# Antibody substitutions against PTS galactitol transporter subunit IIB

Our target is PTS galactitol transporter subunit IIB from an Actinomycetes bacterium, possibly one domain of the protein.

Target sequence: MNTEKNRKKKILCSCGTGIASCSFISSEIEKLLAENGVDAEIIKCRMSDINDYCRKVDLIISTAQLPPSIDKTKISGIPFITGNNLEETKEEILKFFGK

Starting antibody Fv, numbered sequentially along each chain: VH: DVQLQESGPSLVKPSQTLSLTCSVTGDSITDGSWSWIRKFPGNRLEYMGYVTSRGKLYYNPSLKSRISITRDTSKNQYYLDLNSVTTEDTATYYCANAGYSYWGQGTLVTVSA VL: DIVLTQSPATLSVTPGNSVSLSCRASQSVTNILHWYQQKSHESPRLLIKYATSLQSGIPSRFRGRGRGTRFRLSINSVETEDFGMYFCQQEVTPPVTFGGGTKLEIK

Here is the predicted structure of the unmutated complex.
């Protein structure tokens, strides 16, 4: 199975305490991806479920600290909330998808 | 259903290398992170280290020059080597996935002359 | 290293009564703290992840709470099957560390 190039990639969006923050961040990511022609599925989970979901995704965007044993590409979601370094964060996400 | 099982010697002499195998069924070791944990007499638990899905290693600093964790993805096994053991390494050794939902049964290793 | 101090070391209880077990961290572990049960001759059993998340198959009488440096595991109406050792574990900062355990025993 050709996983990296030939299938729809999945993003896990995880937030520590606020489901509203996850919904906002996932909406902003969807907008970014649509504007750049990227087709990816966004999955939301609470922090407590992260170990189960991280196996099923390609990229994690999280506002909370993660255990070091979670070995997936991680990008902080905090810039979407604060506005600080937001453009750099958007560029990092797009770079993950080859844009 | 994921299952883990430790195997290896139950008795090791001081200064030798303790070598253990964890056999994993029901999941691929390339799809997660896998750990070794030991329990000393007196109920003290010590996290020894892990290997991730991408092969990245973590070793507890207390063991750093003595511990090696490796894996064989074709056999779906990962391994613990602990060098230069002393009687203080006598413990029950467990393998577990990094989410800690699945543990092996544990194997007692006694280090004795 | 982050030290996890569990208290009491031993807790004697009559079945049917409720108990609360304490785990205190020497520095913040956020919510990256897990609770385990271990009965004699068994492997540890994960009860609670991330301070509050009850694992599948664990009875609802178990409840975790806390954040930062202070955590508790509560057992409402203790049953005879609940006796054994309880451990907390942090994995926010290496090395991963465990508490010294609380023995829950029949009064």
């Amino acid at each position: 199975m050709n996983t990296e190039k030939n299938r729809k990639k999945k993003i896990l969006c995880s937030c520590g305490t606020g489901i509203a923050s996850c919904s906002f961040i996932s909406s902003e990511i969807e907008k970014l991806l649509a504007e750049n022609g990227v087709d990816a599925e966004i999955i939301k989970c609470r922090m407590s479920d992260i170990n189960d979901y991280c196996r099923k995704v390609d990229l994690i965007i999280s506002t909370a600290q993660l255990p070091p044993s979670i070995d997936k590409t991680k990008i902080s979601g905090i810039p979407f909330i604060t506005g600080n370094n937001l453009e750099e964060t958007k560029e990092e996400i797009l770079k993950f998808f080859g844009k | 259903d994921v299952q883990l099982q430790e195997s290896g010697p139950s008795l090791v002499k001081p200064s030798q290398t303790l070598s253990l195998t964890c056999s994993v069924t029901g999941d691929s070791i390339t799809d997660g992170s896998w750990s070794w944990i030991r329990k000393f007499p007196g109920n003290r638990l010590e996290y020894m280290g892990y290997v991730t899905s991408r092969g990245k290693l973590y070793y507890n600093p207390s063991l750093k020059s003595r511990i090696s964790i490796t894996r064989d993805t074709s056999k779906n096994q990962y391994y613990l080597d602990l060098n230069s053991v002393t009687t203080e390494d006598t413990a029950t050794y467990y393998c577990a996935n990094a989410g800690y939902s699945y543990w092996g049964q544990g194997t007692l290793v006694t280090v004795s002359a | 290293d982050i030290v996890l101090t569990q208290s009491p070391a031993t807790l004697s209880v009559t079945p049917g009564n409720s108990v609360s077990l304490s785990c205190r961290a020497s520095q913040s572990v956020t919510n990256i703290l897990h609770w385990y049960q271990q009965k004699s001759h068994e492997s540890p059993r994960l009860l609670i992840k991330y301070a509050t998340s009850l694992q599948s198959g664990i009875p609802s009488r178990f409840r975790g709470r806390g954040r930062g440096t202070r955590f508790r595991l509560s057992i409402n109406s203790v049953e005879t099957e609940d006796f054994g050792m309880y451990f907390c574990q942090q994995e926010v900062t290496p090395p991963v560390t465990f508490g010294g355990g609380t023995k829950l025993e029949i009064k």

Every structure and binding effect here is computed, and only experiments could confirm them.

## CDR-H3 and CDR-H2

We begin with VH A98Q, in CDR-H3, which improves predicted affinity over the starting design. The alanine only grazes the target's Ser69, whereas glutamine reaches that residue's backbone and makes a hydrogen bond. Elsewhere, VL Ile32 picks up packing against the target's Met47, and VH Arg54 gives up a backbone hydrogen bond to the target's Asp71. A longer, polar side chain seems to use space that alanine leaves empty. We carry Gln98 forward.

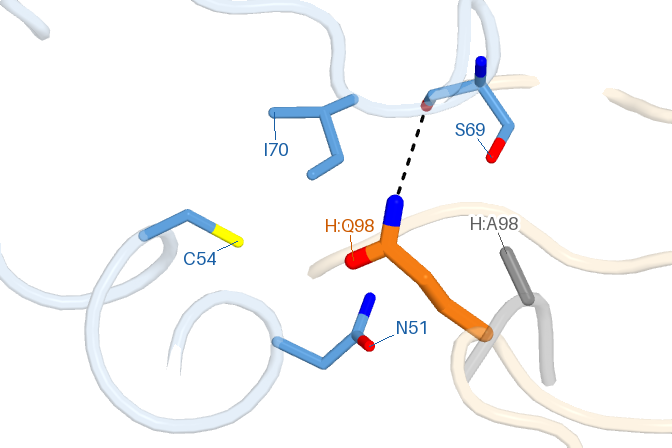
VH A98Q is shown with the old side chain in gray, the new one in orange, and the target's Asn51, Cys54, Ser69 and Ile70 in blue. Dashes in these pictures mark polar contacts in a single prediction; the text counts only contacts that most of the models share.

Once we make VH T52D, in CDR-H2, the antibody is predicted to grip far more loosely than the best design so far. Threonine both packs against the target's Asp71 and hydrogen bonds to it. With aspartate, we get no reliable model of the complex. We can infer a problem from the chemistry, since a small hydrogen-bond donor gives way to a negative charge beside another negative charge. Thr52 stays.

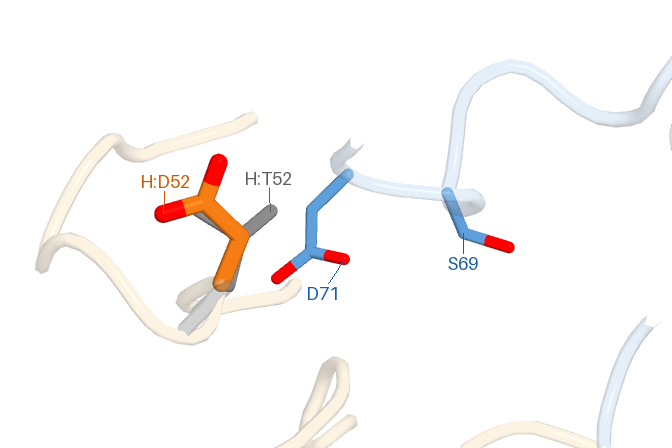
VH T52D is shown with the target's Ser69 and Asp71.

## CDR-L2

Now we cross to VL Y50F, and the predicted result is an improvement. The tyrosine ring lies against the target's Met47, Ser48, Ile50 and Pro67, while its hydroxyl hydrogen bonds to the target's Asn51. Phenylalanine keeps that packing and drops the hydroxyl.

Notice what happens to the partner it leaves behind. VH Gln98 switches from the target's Ser69 backbone to Asn51, so the asparagine still has a hydrogen bond. VL Ile32 also loses its contact with the target's Gln65. A plausible reading is that this largely nonpolar patch needs only the ring, and that glutamine serves Asn51 better. Phe50 joins Gln98 in the best design so far.

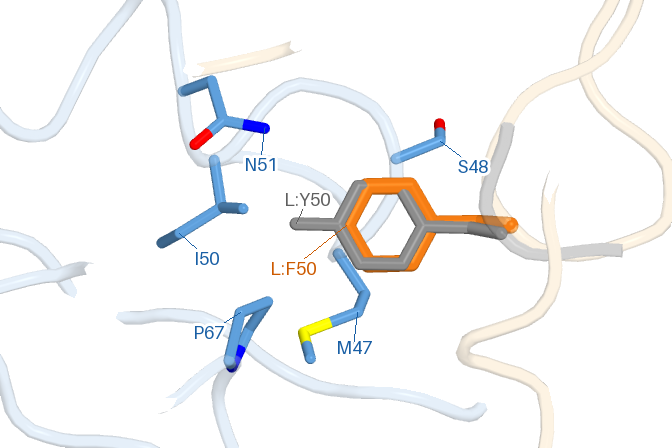
VL Y50F is shown with the target's Met47, Ser48, Ile50, Asn51 and Pro67.

The next design combines VL F50Y with VL S53T, and the computed effect on binding is a large reduction. Tyrosine reclaims the target's Asn51, and VH Gln98 returns to the target's Ser69 backbone. Threonine keeps the serine's hydrogen bond to the target's Ser48 and adds packing there. Undoing a favorable substitution probably contributes, but this pair cannot tell us how to divide the loss. We keep neither.

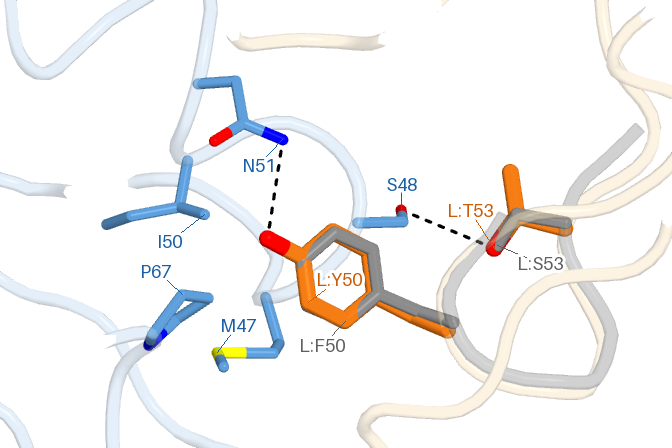
VL F50Y and S53T are shown with the target's Met47, Ser48, Ile50, Asn51 and Pro67.

## The loops facing the target's Arg55 and Gln65 to Asp71

With VH D27L and VL P94G together, predicted binding falls far behind the best design so far. Asp27, in CDR-H1, forms a salt bridge with the target's Arg55, and Pro94, in CDR-L3, rests against the target's Pro68. The variant cannot be placed on the target with confidence. Leucine has no charge to offer arginine, and glycine removes a packing ring while loosening the backbone. Either could be costly, and both are dropped.

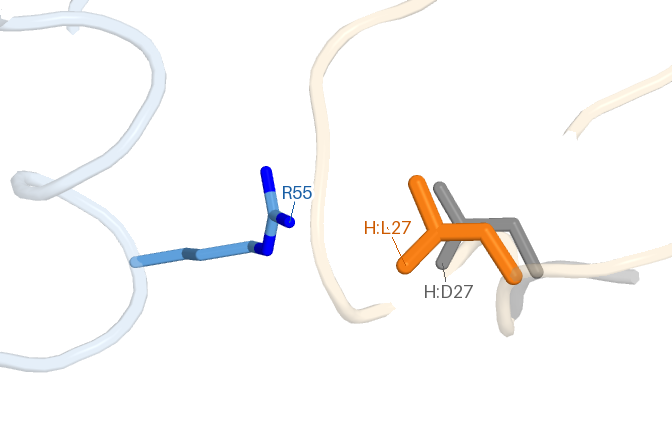
VH D27L is shown with the target's Arg55.

Against the best design so far, VH Y50F with VL E91Y likely loses on binding. This is the other Tyr50, in CDR-H2, which packs against the target's Ser69 and hydrogen bonds to the backbone of its Pro68. Phenylalanine packs against both but cannot make that bond. In CDR-L3, the new Tyr91 keeps the glutamate's contact with the target's Pro67 and hydrogen bonds to its Asn51, which VH Gln98 releases.

VL Lys49 gains a salt bridge with the target's Asp49, yet the design still falls short. The lost backbone bond and the displaced glutamine are both possible causes, so we set the pair aside without singling one out.

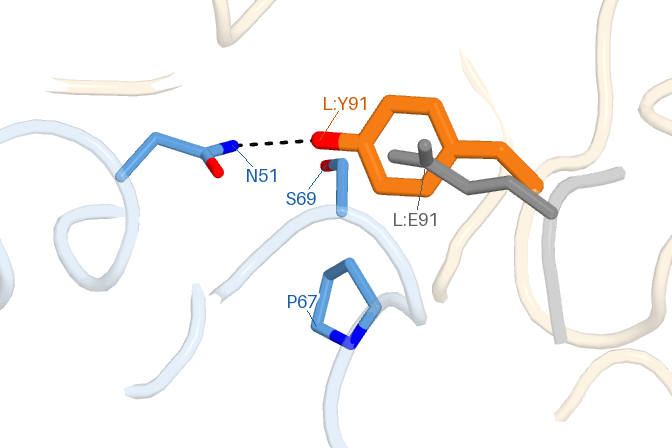
VL E91Y is shown with the target's Asn51, Pro67 and Ser69.

Back in CDR-H2, VH T52H greatly weakens predicted affinity. The threonine's hydrogen bond and packing with the target's Asp71 give way to a complex that cannot be modelled reliably. Histidine can donate a hydrogen bond and is not negatively charged, so repulsion cannot account for both replacements we have seen here. The position more likely depends on threonine's compact shape and the placement of its hydroxyl. We keep it.

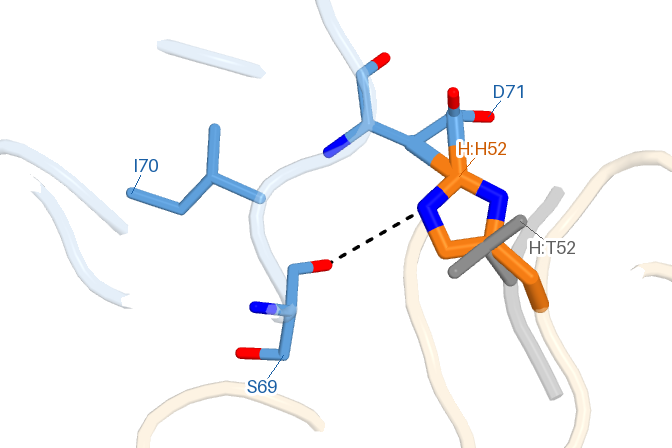
VH T52H is shown with the target's Ser69, Ile70 and Asp71.

Once VH G99D and VL T93R are made, we expect a far looser grip on the target. Gly99, in CDR-H3, only brushes the target's Asn51, and Thr93, in CDR-L3, is just within reach of its Gln65. The variant has no dependable bound arrangement, and such faint contacts do not explain why. Both substitutions add bulk and charge, and replacing glycine can also restrict a loop's shape. Neither goes forward.

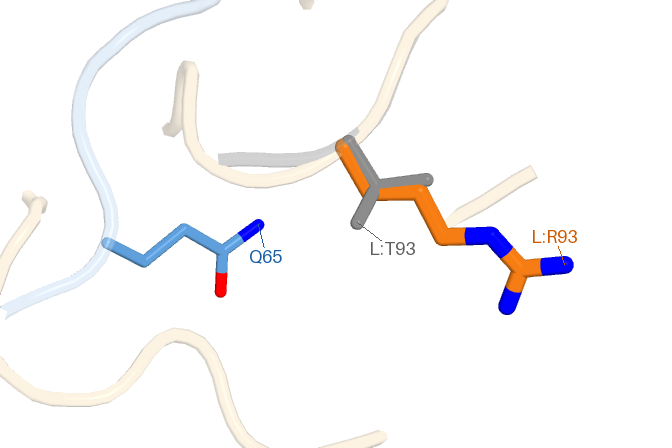
VL T93R is shown near the target's Gln65, with the variant laid onto the earlier design's pose.

Next is the reversion VH Q98A, and the computed result is a large setback. Glutamine hydrogen bonds to the target's Asn51, while alanine hardly reaches either that residue or Ser69. VL Lys49 steps in to bond with Asn51, and VH Asp31 gains a backbone hydrogen bond to the target's Arg55, but VL Ser53 loses its bond to the target's Ser48. Apparently these rearrangements cannot replace a well-placed glutamine, so Gln98 stays.

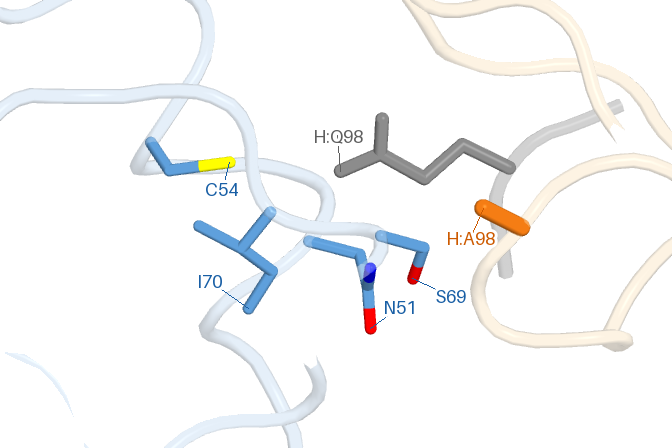
VH Q98A is shown with the target's Asn51, Cys54, Ser69 and Ile70.

For VH D31E with VL V92I, the predicted effect on binding is an improvement. Each substitution lengthens a side chain by one carbon while keeping its character. In CDR-H1, the aspartate's salt bridge with the target's Arg55 becomes a packing contact from glutamate. In CDR-L3, isoleucine packs against the target's Gln65 as valine does, though the backbone hydrogen bond there disappears.

So we lose polar contacts and still come out ahead. A closer fit from the longer side chains is conceivable, but the contacts do not establish it, and neither substitution can take the credit alone. Both enter the best design so far.

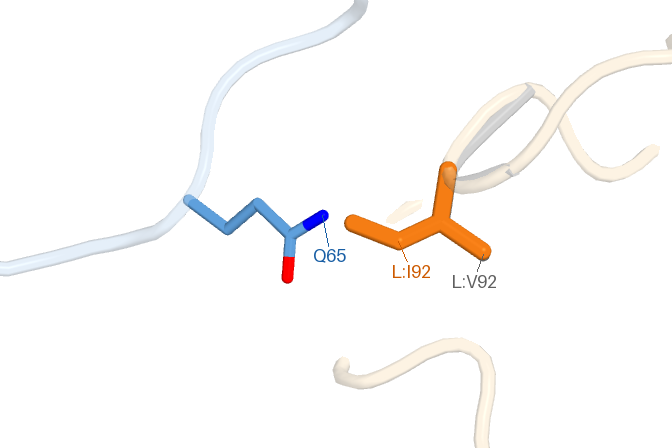
VL V92I is shown with the target's Gln65.

## The target's Ser48, Asn51 and Asp71, and the loops around them

With VL S53T alone, predicted binding trails the best design so far. Serine hydrogen bonds to the target's Ser48, and threonine keeps that bond while adding some packing. We might have expected the extra methyl group to help, and the contacts give no clear reason for the loss. We retain Ser53.

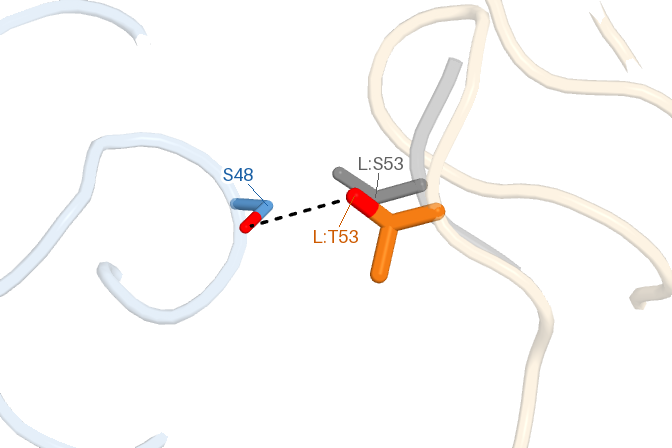
VL S53T is shown with the target's Ser48.

Against the best design so far, VH S53K with VH R54K likely loses by a wide margin. In CDR-H2, Ser53 only skims the target's Asp71. Arg54 does much more, forming a salt bridge with Asp71, hydrogen bonding to its backbone, and packing against both it and the target's Lys72.

The double lysine variant gives no trustworthy complex. Lysine preserves the charge at position 54 but lacks arginine's flat, multidirectional bonding group, and the other lysine adds positive charge near the target's Lys72. Either might matter, and we discard both.

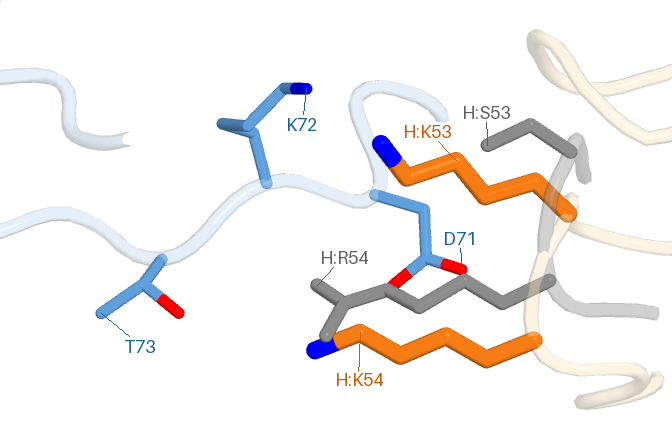
VH S53K and R54K are shown with the target's Asp71, Lys72 and Thr73.

VH S101G, in CDR-H3, sharply weakens predicted affinity. Neither serine nor glycine makes a lasting contact with the target, so the changes we see are all elsewhere. VH Arg54 loses its hydrogen bond to the backbone of the target's Asp71, VH Ser53 gains one to that residue, and VL Ile32 comes away from the target's Met47. Perhaps serine steadies the loop and, through it, the surrounding binding surface. It stays.

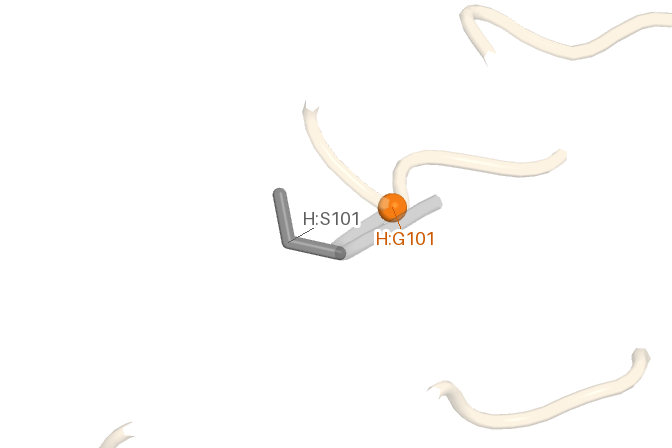
VH S101G is shown with no target residue close enough to be drawn.

Once VL S53T and VL Q55N are made together, the predicted grip is about as tight as that of the best design so far. Threonine again hydrogen bonds to the target's Ser48 and packs against it. Position 55, also in CDR-L2, has no persistent target contact with either side chain. Since S53T alone is unfavorable, asparagine may compensate indirectly, though no contact shows how. We adopt neither.

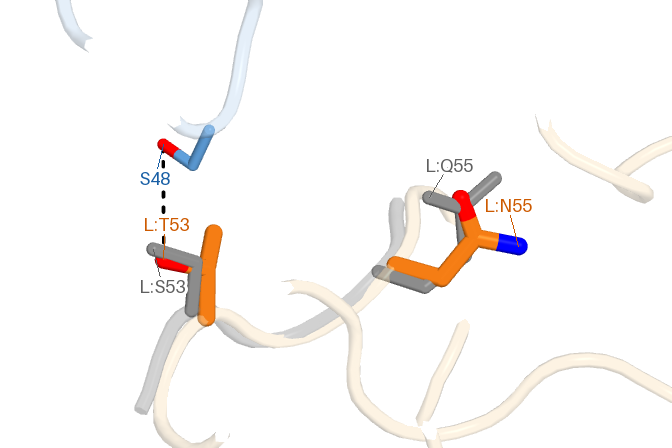
VL S53T and Q55N are shown with the target's Ser48.

For VH R54F, the computed verdict is a large setback. Phenylalanine still packs against the target's Asp71, but the salt bridge, the backbone hydrogen bond and the contact with the target's Lys72 are gone. Farther away, VH Gln98 shifts from the target's Asn51 to its Ser69 backbone, and VL Ile32 leaves the target's Met47. This single substitution shows that Arg54 matters in its own right, probably because a nonpolar ring cannot satisfy a carboxylate. We keep the arginine.

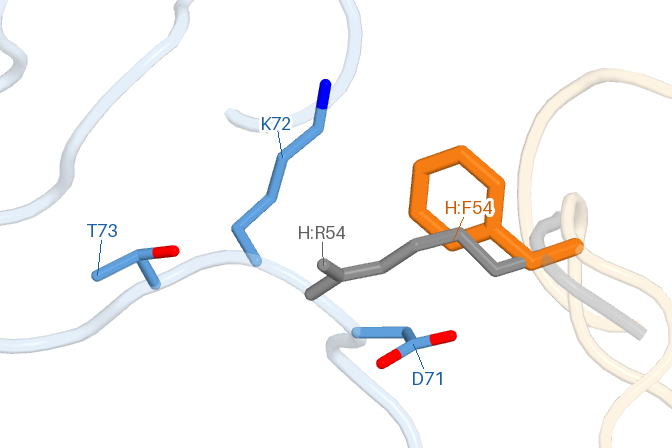
VH R54F is shown with the target's Asp71, Lys72 and Thr73.

The predicted effect of VL T93R on its own is neutral. Threonine has no regular contact with the target in the best design so far, and arginine merely brushes the target's Pro68. That suggests a tolerant position. It also points toward VH G99D as the trouble in the earlier pair, although the background has since changed. With nothing gained, Thr93 stays.

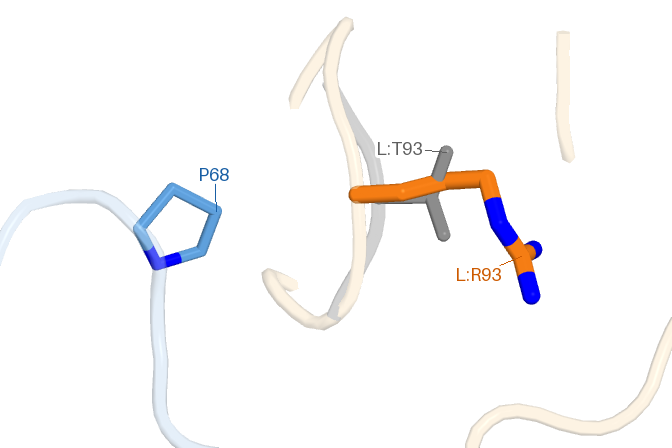
VL T93R is shown with the target's Pro68.

We return to VH Q98A, now alongside VH Glu31 and VL Ile92, and predicted binding again lags far behind the best design so far. The hydrogen bond to the target's Asn51 disappears, leaving alanine in only glancing contact with that residue and Ser69. VL Lys49 again bonds to Asn51, while VL Ile32 loses the target's Met47. The preference for glutamine holds across these backgrounds, and we retain it.

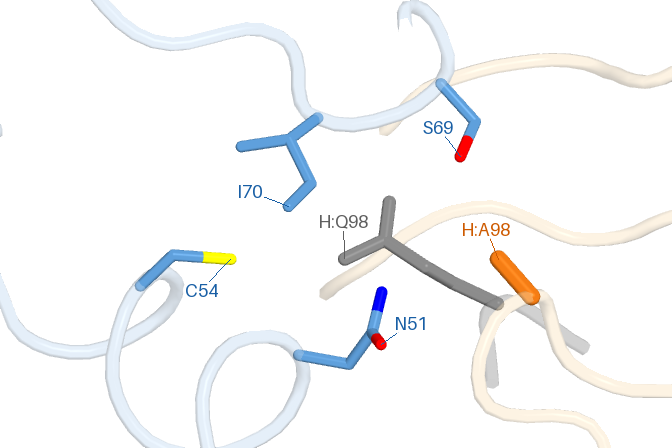
VH Q98A is shown with the target's Asn51, Cys54, Ser69 and Ile70.

Against the best design so far, VH S53D likely loses on binding. Where serine hardly meets the target's Asp71, aspartate puts a like charge close to it, while forming a salt bridge with the target's Lys72. VH Arg54 loses its own salt bridge to Asp71, and VH Glu31 gains one with the target's Arg55. VH Gln98 trades its hydrogen bond to the target's Asn51 for packing there and a bond to Ser69, and VL Ile32 leaves the target's Met47. The repulsion and disturbed contacts seem to outweigh the new salt bridges, so Ser53 stays.

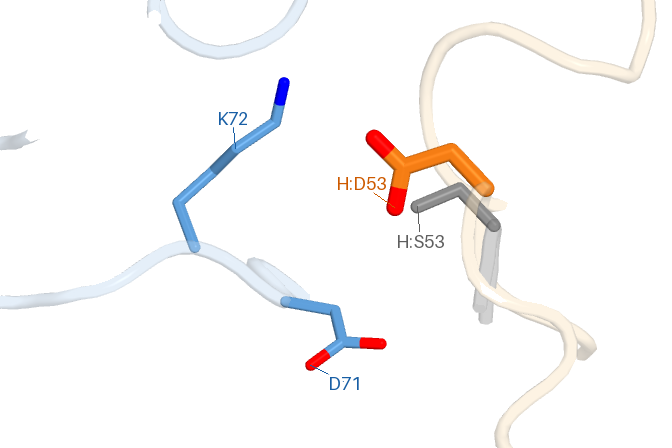
VH S53D is shown with the target's Asp71 and Lys72.

## The whole interface

Our best design overall carries VH D31E and A98Q with VL Y50F and V92I. It is predicted to bind far better than the starting antibody, and its modelled interface is moderately confident.

Final sequences: VH: DVQLQESGPSLVKPSQTLSLTCSVTGDSITEGSWSWIRKFPGNRLEYMGYVTSRGKLYYNPSLKSRISITRDTSKNQYYLDLNSVTTEDTATYYCANQGYSYWGQGTLVTVSA VL: DIVLTQSPATLSVTPGNSVSLSCRASQSVTNILHWYQQKSHESPRLLIKFATSLQSGIPSRFRGRGRGTRFRLSINSVETEDFGMYFCQQEITPPVTFGGGTKLEIK

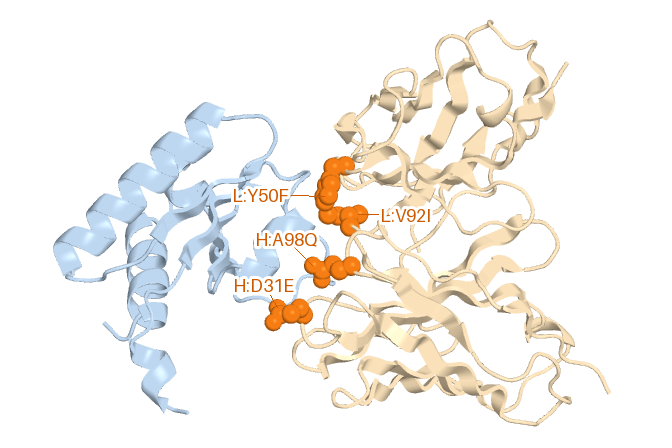
The final complex is shown with the target in pale blue, the antibody in pale orange, and side chains that differ from the start as orange spheres.

So what does this target want? At its Asp71, the predictions favor a compact hydroxyl at VH Thr52 and arginine at VH 54, with a small, uncharged serine between them. At its Asn51, they favor the polar reach of VH Gln98. Over its Met47, Ser48, Ile50 and Pro67, they favor the plain aromatic ring of VL Phe50, with VL Ser53 bonding to Ser48 nearby.

The favored design also meets the target's Arg55 with VH Asp27 and Glu31, and offers hydroxyls from VH Tyr50 and Ser33 to the backbone of its Pro68 and Ser69. VL Ile32, Glu91, Ile92 and Pro94 cover the target's Gln65 to Pro68. These positions were changed only in pairs or left alone, so their individual needs are less certain.

The predictions argue against extra negative charge beside the target's Asp71, a ring at VH 52 or 54, and alanine at VH 98. They also favor leaving VH Ser101 and probably Gly99 intact, even though these have little or no contact with the target. Above all, they favor preserving the bonds to the target's Asp71 and Asn51 over collecting new contacts at their expense.